# Editing a nanobody against a gamma-glutamylcyclotransferase family protein

The target was a gamma-glutamylcyclotransferase family protein from Tianweitania sediminis.

Target sequence: MKTVFVYGTLKAGFPFHPLALSEAQFLGTVQTAQAYPLMIAADFFGPMMLDRPGEGLVVHGELYAVKHDQLPVLDRLEDLGASGSFRTTLQVEPEGGGLRQEAIGYMKDESWLKPLHSGYLSDYQDRRFIPPWNR

Starting nanobody, numbered sequentially along the chain: QVQLQESGGGLEQPGGSLRLSCATSGVTSTNYIFGWYRQAPGKQRELVATFLGGIKTNYADFVEGRFTISRDNAKNTVYLQMNGLRPEDTAVYYCHAFRGLFSRGDDYDYWGQGTQVTVSS

This is the structural model for those sequences.
Amino acid sequence: MKTVFVYGTLKAGFPFHPLALSEAQFLGTVQTAQAYPLMIAADFFGPMMLDRPGEGLVVHGELYAVKHDQLPVLDRLEDLGASGSFRTTLQVEPEGGGLRQEAIGYMKDESWLKPLHSGYLSDYQDRRFIPPWNR
Amino acid sequence: QVQLQESGGGLEQPGGSLRLSCATSGVTSTNYIFGWYRQAPGKQRELVATFLGGIKTNYADFVEGRFTISRDNAKNTVYLQMNGLRPEDTAVYYCHAFRGLFSRGDDYDYWGQGTQVTVSS
């Protein structure tokens, strides 16, 4: 089992959550232990989190236990392997504080931030995301 | 060049069955997420089912267990088996392939031409 933090289009209530996480174990709502940049960017209005701890805001999201053989589904949906698209580890904690734990997060580099549609966010609730088939 | 070609549509009665086929070239199932979408007149295109390389399938709620997506790797063909057909299933059905939700560049996704499914009342 791998612990995965989701903050964007894969959260509950977003269209791709069932494909990505319907069989994953929900572990709770969490926040990042450090601030991170999270912004809406690109012509398709995607949530982009950058691996620059200490910048931006504390980011709220969801934590899941994912079987090892299901991780490739998340990797594909988050475009792992595209230039500037990667997964890394970060520290998360229960909302309201508590014990920190390490989780996998999917992040982008600055090349993905063109154009910008927001400043720094703490909680992704924007619904403008355009999936590939509508672009 | 990726190419998708649908077949197997037609006219059916309520409760009947159809099997749609999507011949694929230039893609592998491990590199793309395949899907079936449908569009009825005057409506937006909507997801029916998705399939990632034998690892994960997902179905829209309206499918209600009636449809099954699958792949025959030897034939490079993705299928949609449709059972228990209803008049509201009438639409053009499209095969679709994409790499991921945030793909950039010119090749976000690929579509077939569509195949008409008509379920009479």

All structures and changes in binding were computed predictions, not laboratory measurements.

## Round 1: I33E and R99K

Predicted binding by the I33E/R99K variant fell far behind that of the starting design, which remained the reference. Ile33 in CDR1 had rested against target Arg76 and Leu77, while Arg99 in CDR3 only grazed target Arg76 and Asp79. The variant could not be placed reliably. Burying a carboxylate beside Leu77 may have been costly, though R99K could also have contributed.

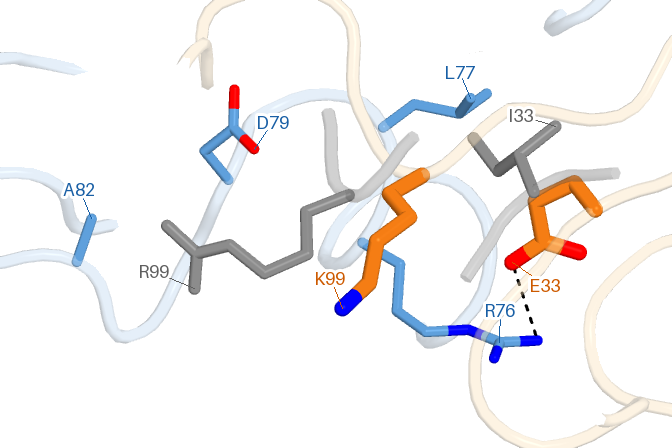
I33E and R99K near target Arg76, Leu77 and Asp79, with old side chains gray, new ones orange and target residues blue. Only one of the repeated predictions is pictured each time, with dashes for its possible hydrogen bonds; the discussion ignores those that don't recur across predictions.

## Round 2: L52M

With L52M in CDR2, predicted affinity was lower than for the reference, and the edit was dropped. Leu52 had contacted target Val73 and Arg76. Methionine kept Val73 and reached target Leu19 and Leu77, but let go of Arg76. That loss, or the cost of ordering a flexible side chain, may have outweighed the gains.

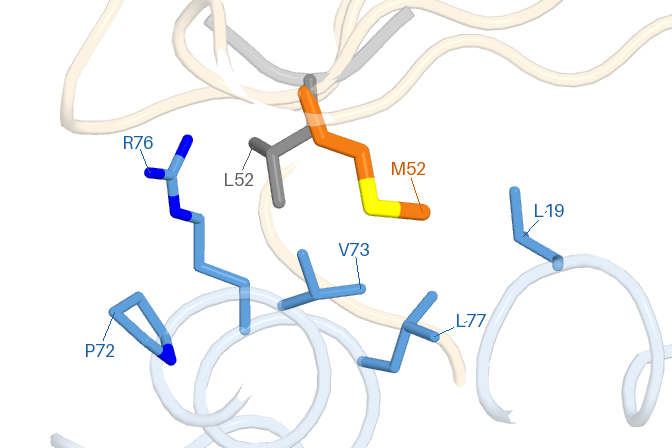
L52M beside target Leu19, Val73, Arg76 and Leu77.

## Round 3: L52I and F98Y

The binder was changed by L52I and F98Y, and predicted binding was enhanced. Ile52 reached target Leu19 and Leu77 while holding both Val73 and Arg76, suggesting that a stiffer, branched side chain suited this largely nonpolar patch. In CDR3, Tyr98 stayed on target Pro132 and Trp133 but left Leu77, and binder His96 gained contact with Pro132. Both edits entered the reference, their separate contributions unknown.

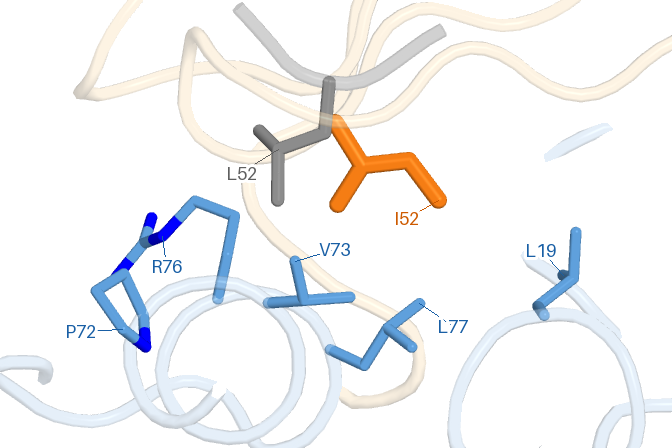
L52I beside target Leu19, Val73, Arg76 and Leu77.

## Round 4: Y32M and F102Y

Y32M with F102Y had essentially no effect on modelled binding, so the reference stood. Position 32 in CDR1 only brushed target Arg76 either way. Phe102 in CDR3 had occupied a pocket including target Phe44, Pro47, Trp112 and Phe129. Tyrosine stayed there, hydrogen-bonding to target Thr9 and touching Glu78, but losing Met48 and Lys108. Binder Arg99 also came near the like-charged target Arg76. Gains and losses may have cancelled.

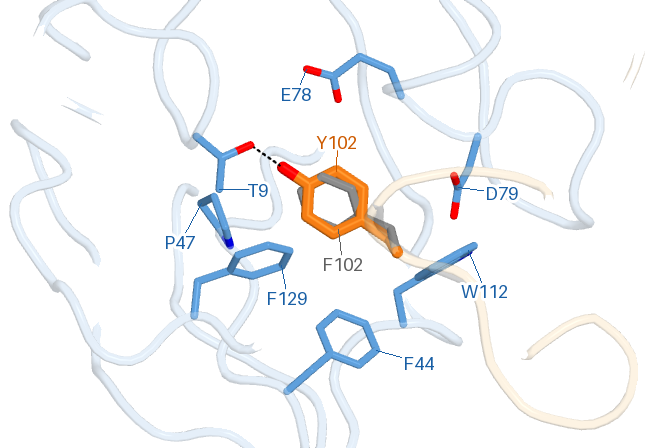
F102Y among target Thr9, Phe44, Pro47, Trp112 and Phe129.

## Round 5: G100T and L101S

The G100T/L101S form was predicted to grip the target far less tightly and was discarded. In CDR3, the Gly100 backbone had hydrogen-bonded to target Asp79. Leu101 had lain against target Phe16, Leu77 and Trp133, with backbone hydrogen bonds to Leu77 and Arg135. No dependable bound arrangement emerged afterward. Serine may have left a hydrophobic site unfilled, or threonine may have distorted a turn that needed glycine.

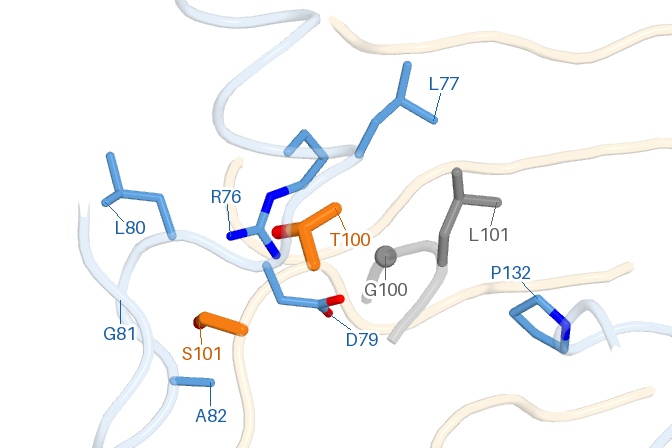
G100T and L101S laid onto the earlier design's pose, near target Arg76, Leu77, Asp79 and Pro132.

## Round 6: L101I

L101I probably improved binding, according to the prediction, and joined the reference. Isoleucine kept the contacts with target Phe16 and Leu77 and the backbone bonds to Leu77 and Arg135, while trading Trp133 for Phe129. Binder Phe102 and Ser103 lost backbone hydrogen bonds to target Asp79. This lone edit suggested that a better hydrophobic fit could outweigh such losses.

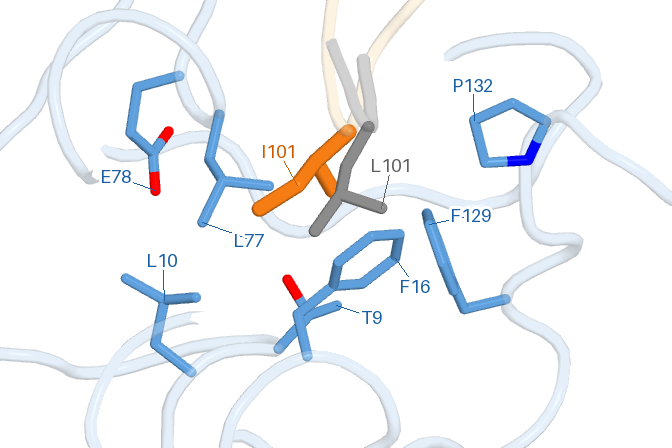
L101I among target Phe16, Leu77 and Phe129.

## Round 7: N31D and I55P

Computed binding by the N31D/I55P variant trailed the reference by a wide margin, and neither edit was kept. Position 31 in CDR1 stayed at the fringe of target Arg76. Ile55 in CDR2 had covered target Val73, whereas proline made no lasting contact and may have bent the loop. Binder Arg99 also lost a backbone hydrogen bond to Arg76. New backbone bonds from binder residues 101 to 103 to target Asp79 evidently did not compensate.

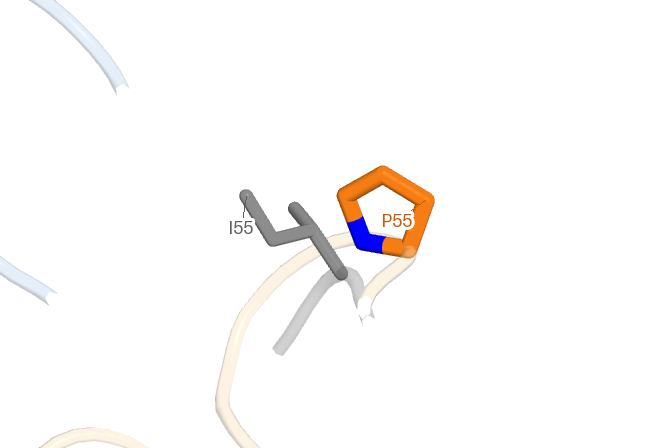
I55P, with the old binder laid onto the new pose and no target residue close enough to draw.

## Round 8: R99Y and F102D

With R99Y and F102D, expected affinity dropped far below that of the reference, which was retained. The Arg99 backbone had bonded to target Arg76, and Phe102 had filled the aromatic pocket. The variant found no convincing position on the target. Aspartate, small and costly to strip of water, was a plausible cause, although the effect of R99Y could not be separated.

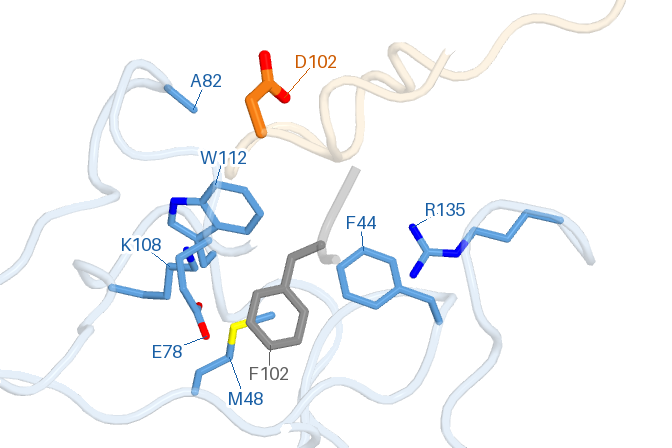
F102D laid onto the earlier design's pose, near target Phe44, Met48, Lys108 and Trp112.

## Round 9: R99N and I101V

The binder received R99N and I101V, and a large predicted impairment followed. Arg99 had bonded to target Arg76, and Ile101 had nestled among target Phe16, Leu77 and Phe129; the new complex was too uncertain to assign contacts. Valine may have been too short for that site, or arginine may have supported the loop. The reference was unchanged.

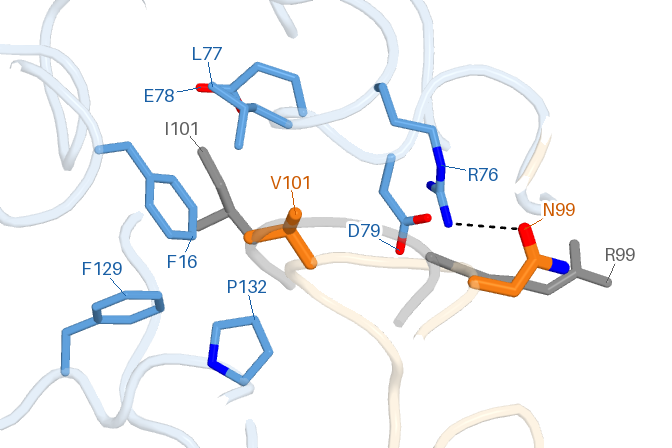
R99N and I101V near target Phe16, Arg76, Leu77, Asp79 and Phe129.

## Round 10: F34T and N58Y

F34T with N58Y improved predicted binding, and both were carried forward. Position 34 in CDR1 had no stable target contact before or after, so any contribution was presumably indirect. In CDR2, Asn58 had touched only target Leu19, while tyrosine also covered Pro18. Binder Leu47 gained contact with Leu19, and binder Lys56 hydrogen-bonded to the Leu19 backbone. Aromatic rings stack well on proline, which may explain part of the gain.

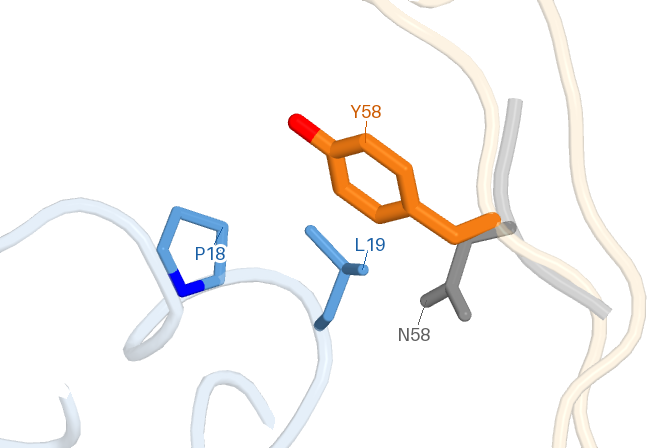
N58Y beside target Pro18 and Leu19.

## Round 11: K56W and F102M

The K56W/F102M form was modelled as holding the target less tightly and was set aside. In CDR2, Trp56 preserved lysine's contacts with target Leu19 and Val73 and added Glu23. Met102 stayed in the pocket but lost target Phe129. These modest contact changes did not clearly explain the result; methionine's flexibility or the removal of lysine's charge may have mattered.

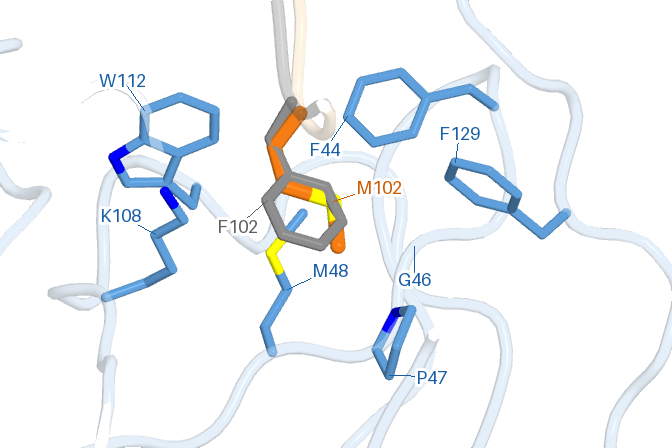
F102M among target Phe44, Pro47, Trp112 and Phe129.

## Round 12: Y58F and D107H

Y58F with D107H probably made no difference to binding, as computed, and the reference was kept. Phe58 covered target Pro18 and Leu19 as tyrosine had, suggesting that the hydroxyl was dispensable. In CDR3, His107 removed a negative charge near target Asp79 but formed no persistent contact. Binder Phe102 picked up target Met48, without net benefit.

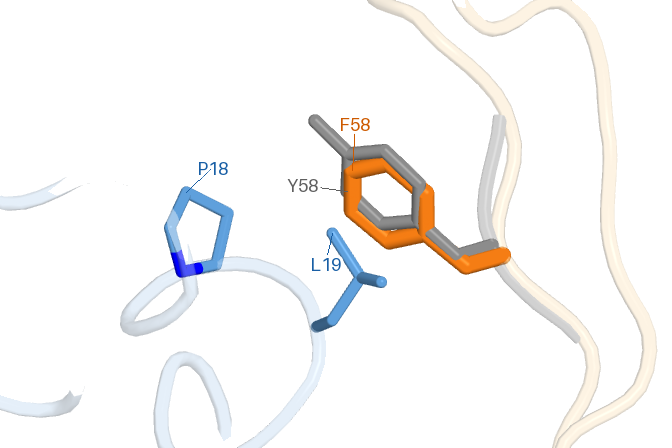
Y58F beside target Pro18 and Leu19.

## Round 13: K56A and F102R

Predicted binding by the K56A/F102R variant lagged far behind the reference, and both edits were dropped. Lys56 had engaged target Leu19 and Val73, and Phe102 had sat between target Phe44, Lys108 and Trp112. No trustworthy complex resulted. Arginine would have brought positive charge into a mostly nonpolar pocket beside Lys108, though shortening Lys56 may also have hurt.

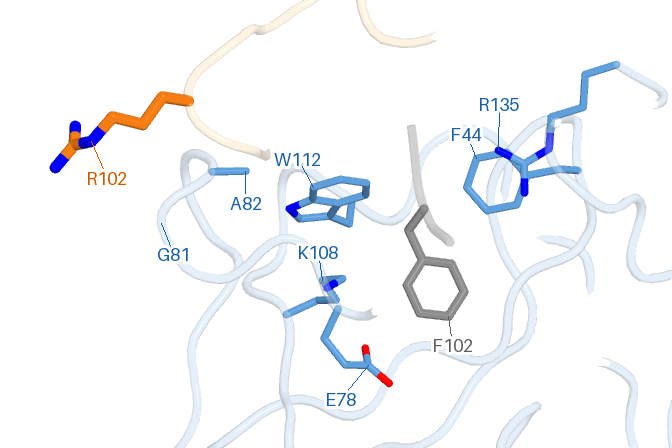
F102R laid onto the earlier design's pose, near target Phe44, Glu78, Lys108 and Trp112.

## Round 14: Y58L and R104Y

For Y58L with R104Y, computed affinity was much lower than for the reference, which stayed in place. Leu58 lost target Pro18, and binder Leu47 lost target Leu19. In CDR3, Arg104 had hydrogen-bonded to target Ser83 and Ser111; tyrosine gave up those bonds, keeping Trp112 and adding Phe44. The missing ring at 58, the missing bonds at 104, or both could have been responsible.

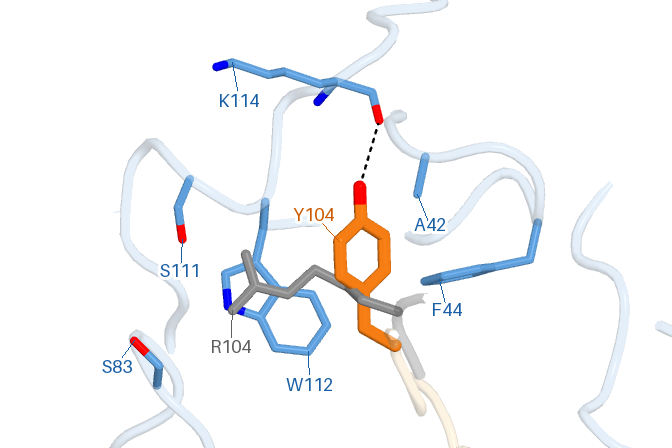
R104Y near target Phe44, Ser83, Ser111 and Trp112.

## Round 15: T30E and F102L

The binder took on T30E and F102L, and predicted binding strengthened, making this the reference. In CDR1, Glu30 kept threonine's backbone hydrogen bond to target Arg76 and may have added charge attraction. Leu102 exchanged target Phe129 for Met48, suggesting that the pocket did not require a ring. Binder Ser103 gained hydrogen bonds to target Asp79 and Arg135, and binder Asp107 no longer sat close to Asp79, although binder Arg104 lost its bond to target Ser83. Neither edit could be credited alone.

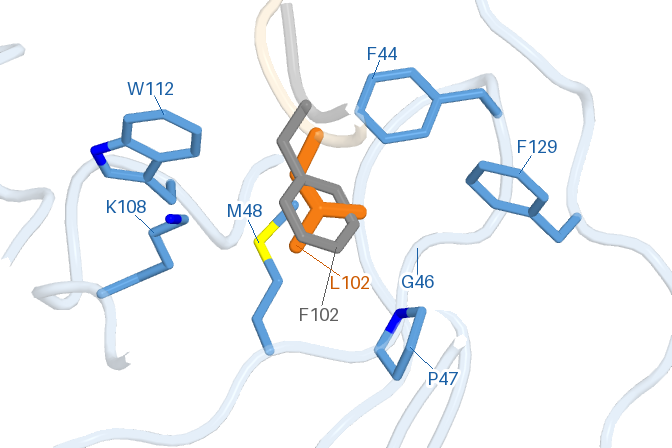
F102L among target Phe44, Pro47, Met48, Lys108 and Trp112.

## The best design and what the predictions favored

The best design carried T30E, F34T, L52I, N58Y, F98Y, L101I and F102L. Its interface was confidently modelled, and it was predicted to bind far better than the start.

Final sequence: QVQLQESGGGLEQPGGSLRLSCATSGVTSENYITGWYRQAPGKQRELVATFIGGIKTYYADFVEGRFTISRDNAKNTVYLQMNGLRPEDTAVYYCHAYRGILSRGDDYDYWGQGTQVTVSS

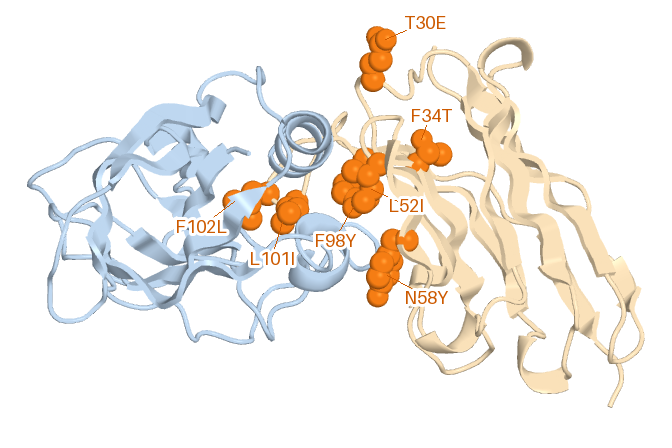
The final complex, with the target pale blue, the binder pale orange and side chains that differ from the start as orange spheres.

The predictions favored a hydrophobic CDR3 tip: isoleucine at 101 against target Phe16, Leu77 and Phe129, and leucine or an aromatic residue at 102 in the pocket of target Phe44 and Trp112. They also favored isoleucines at binder positions 33, 52 and 55 along the target helix bearing Val73, Arg76 and Leu77, and a ring at 58 over target Pro18 and Leu19. Binder Tyr37, Leu47, His96, Tyr98 and Trp111 surrounded target Trp133. Polar support came from binder Lys56, Ser103, Arg104 and Arg99, the last forming a salt bridge with target Asp79 in the final model.

The predictions argued against methionine at 52. Less certainly, since these edits came in pairs, they also disfavored charge at 33 or 102, smaller residues at 101, proline at 55, loss of the ring at 58, and replacement of Lys56, Arg99, Gly100 or Arg104.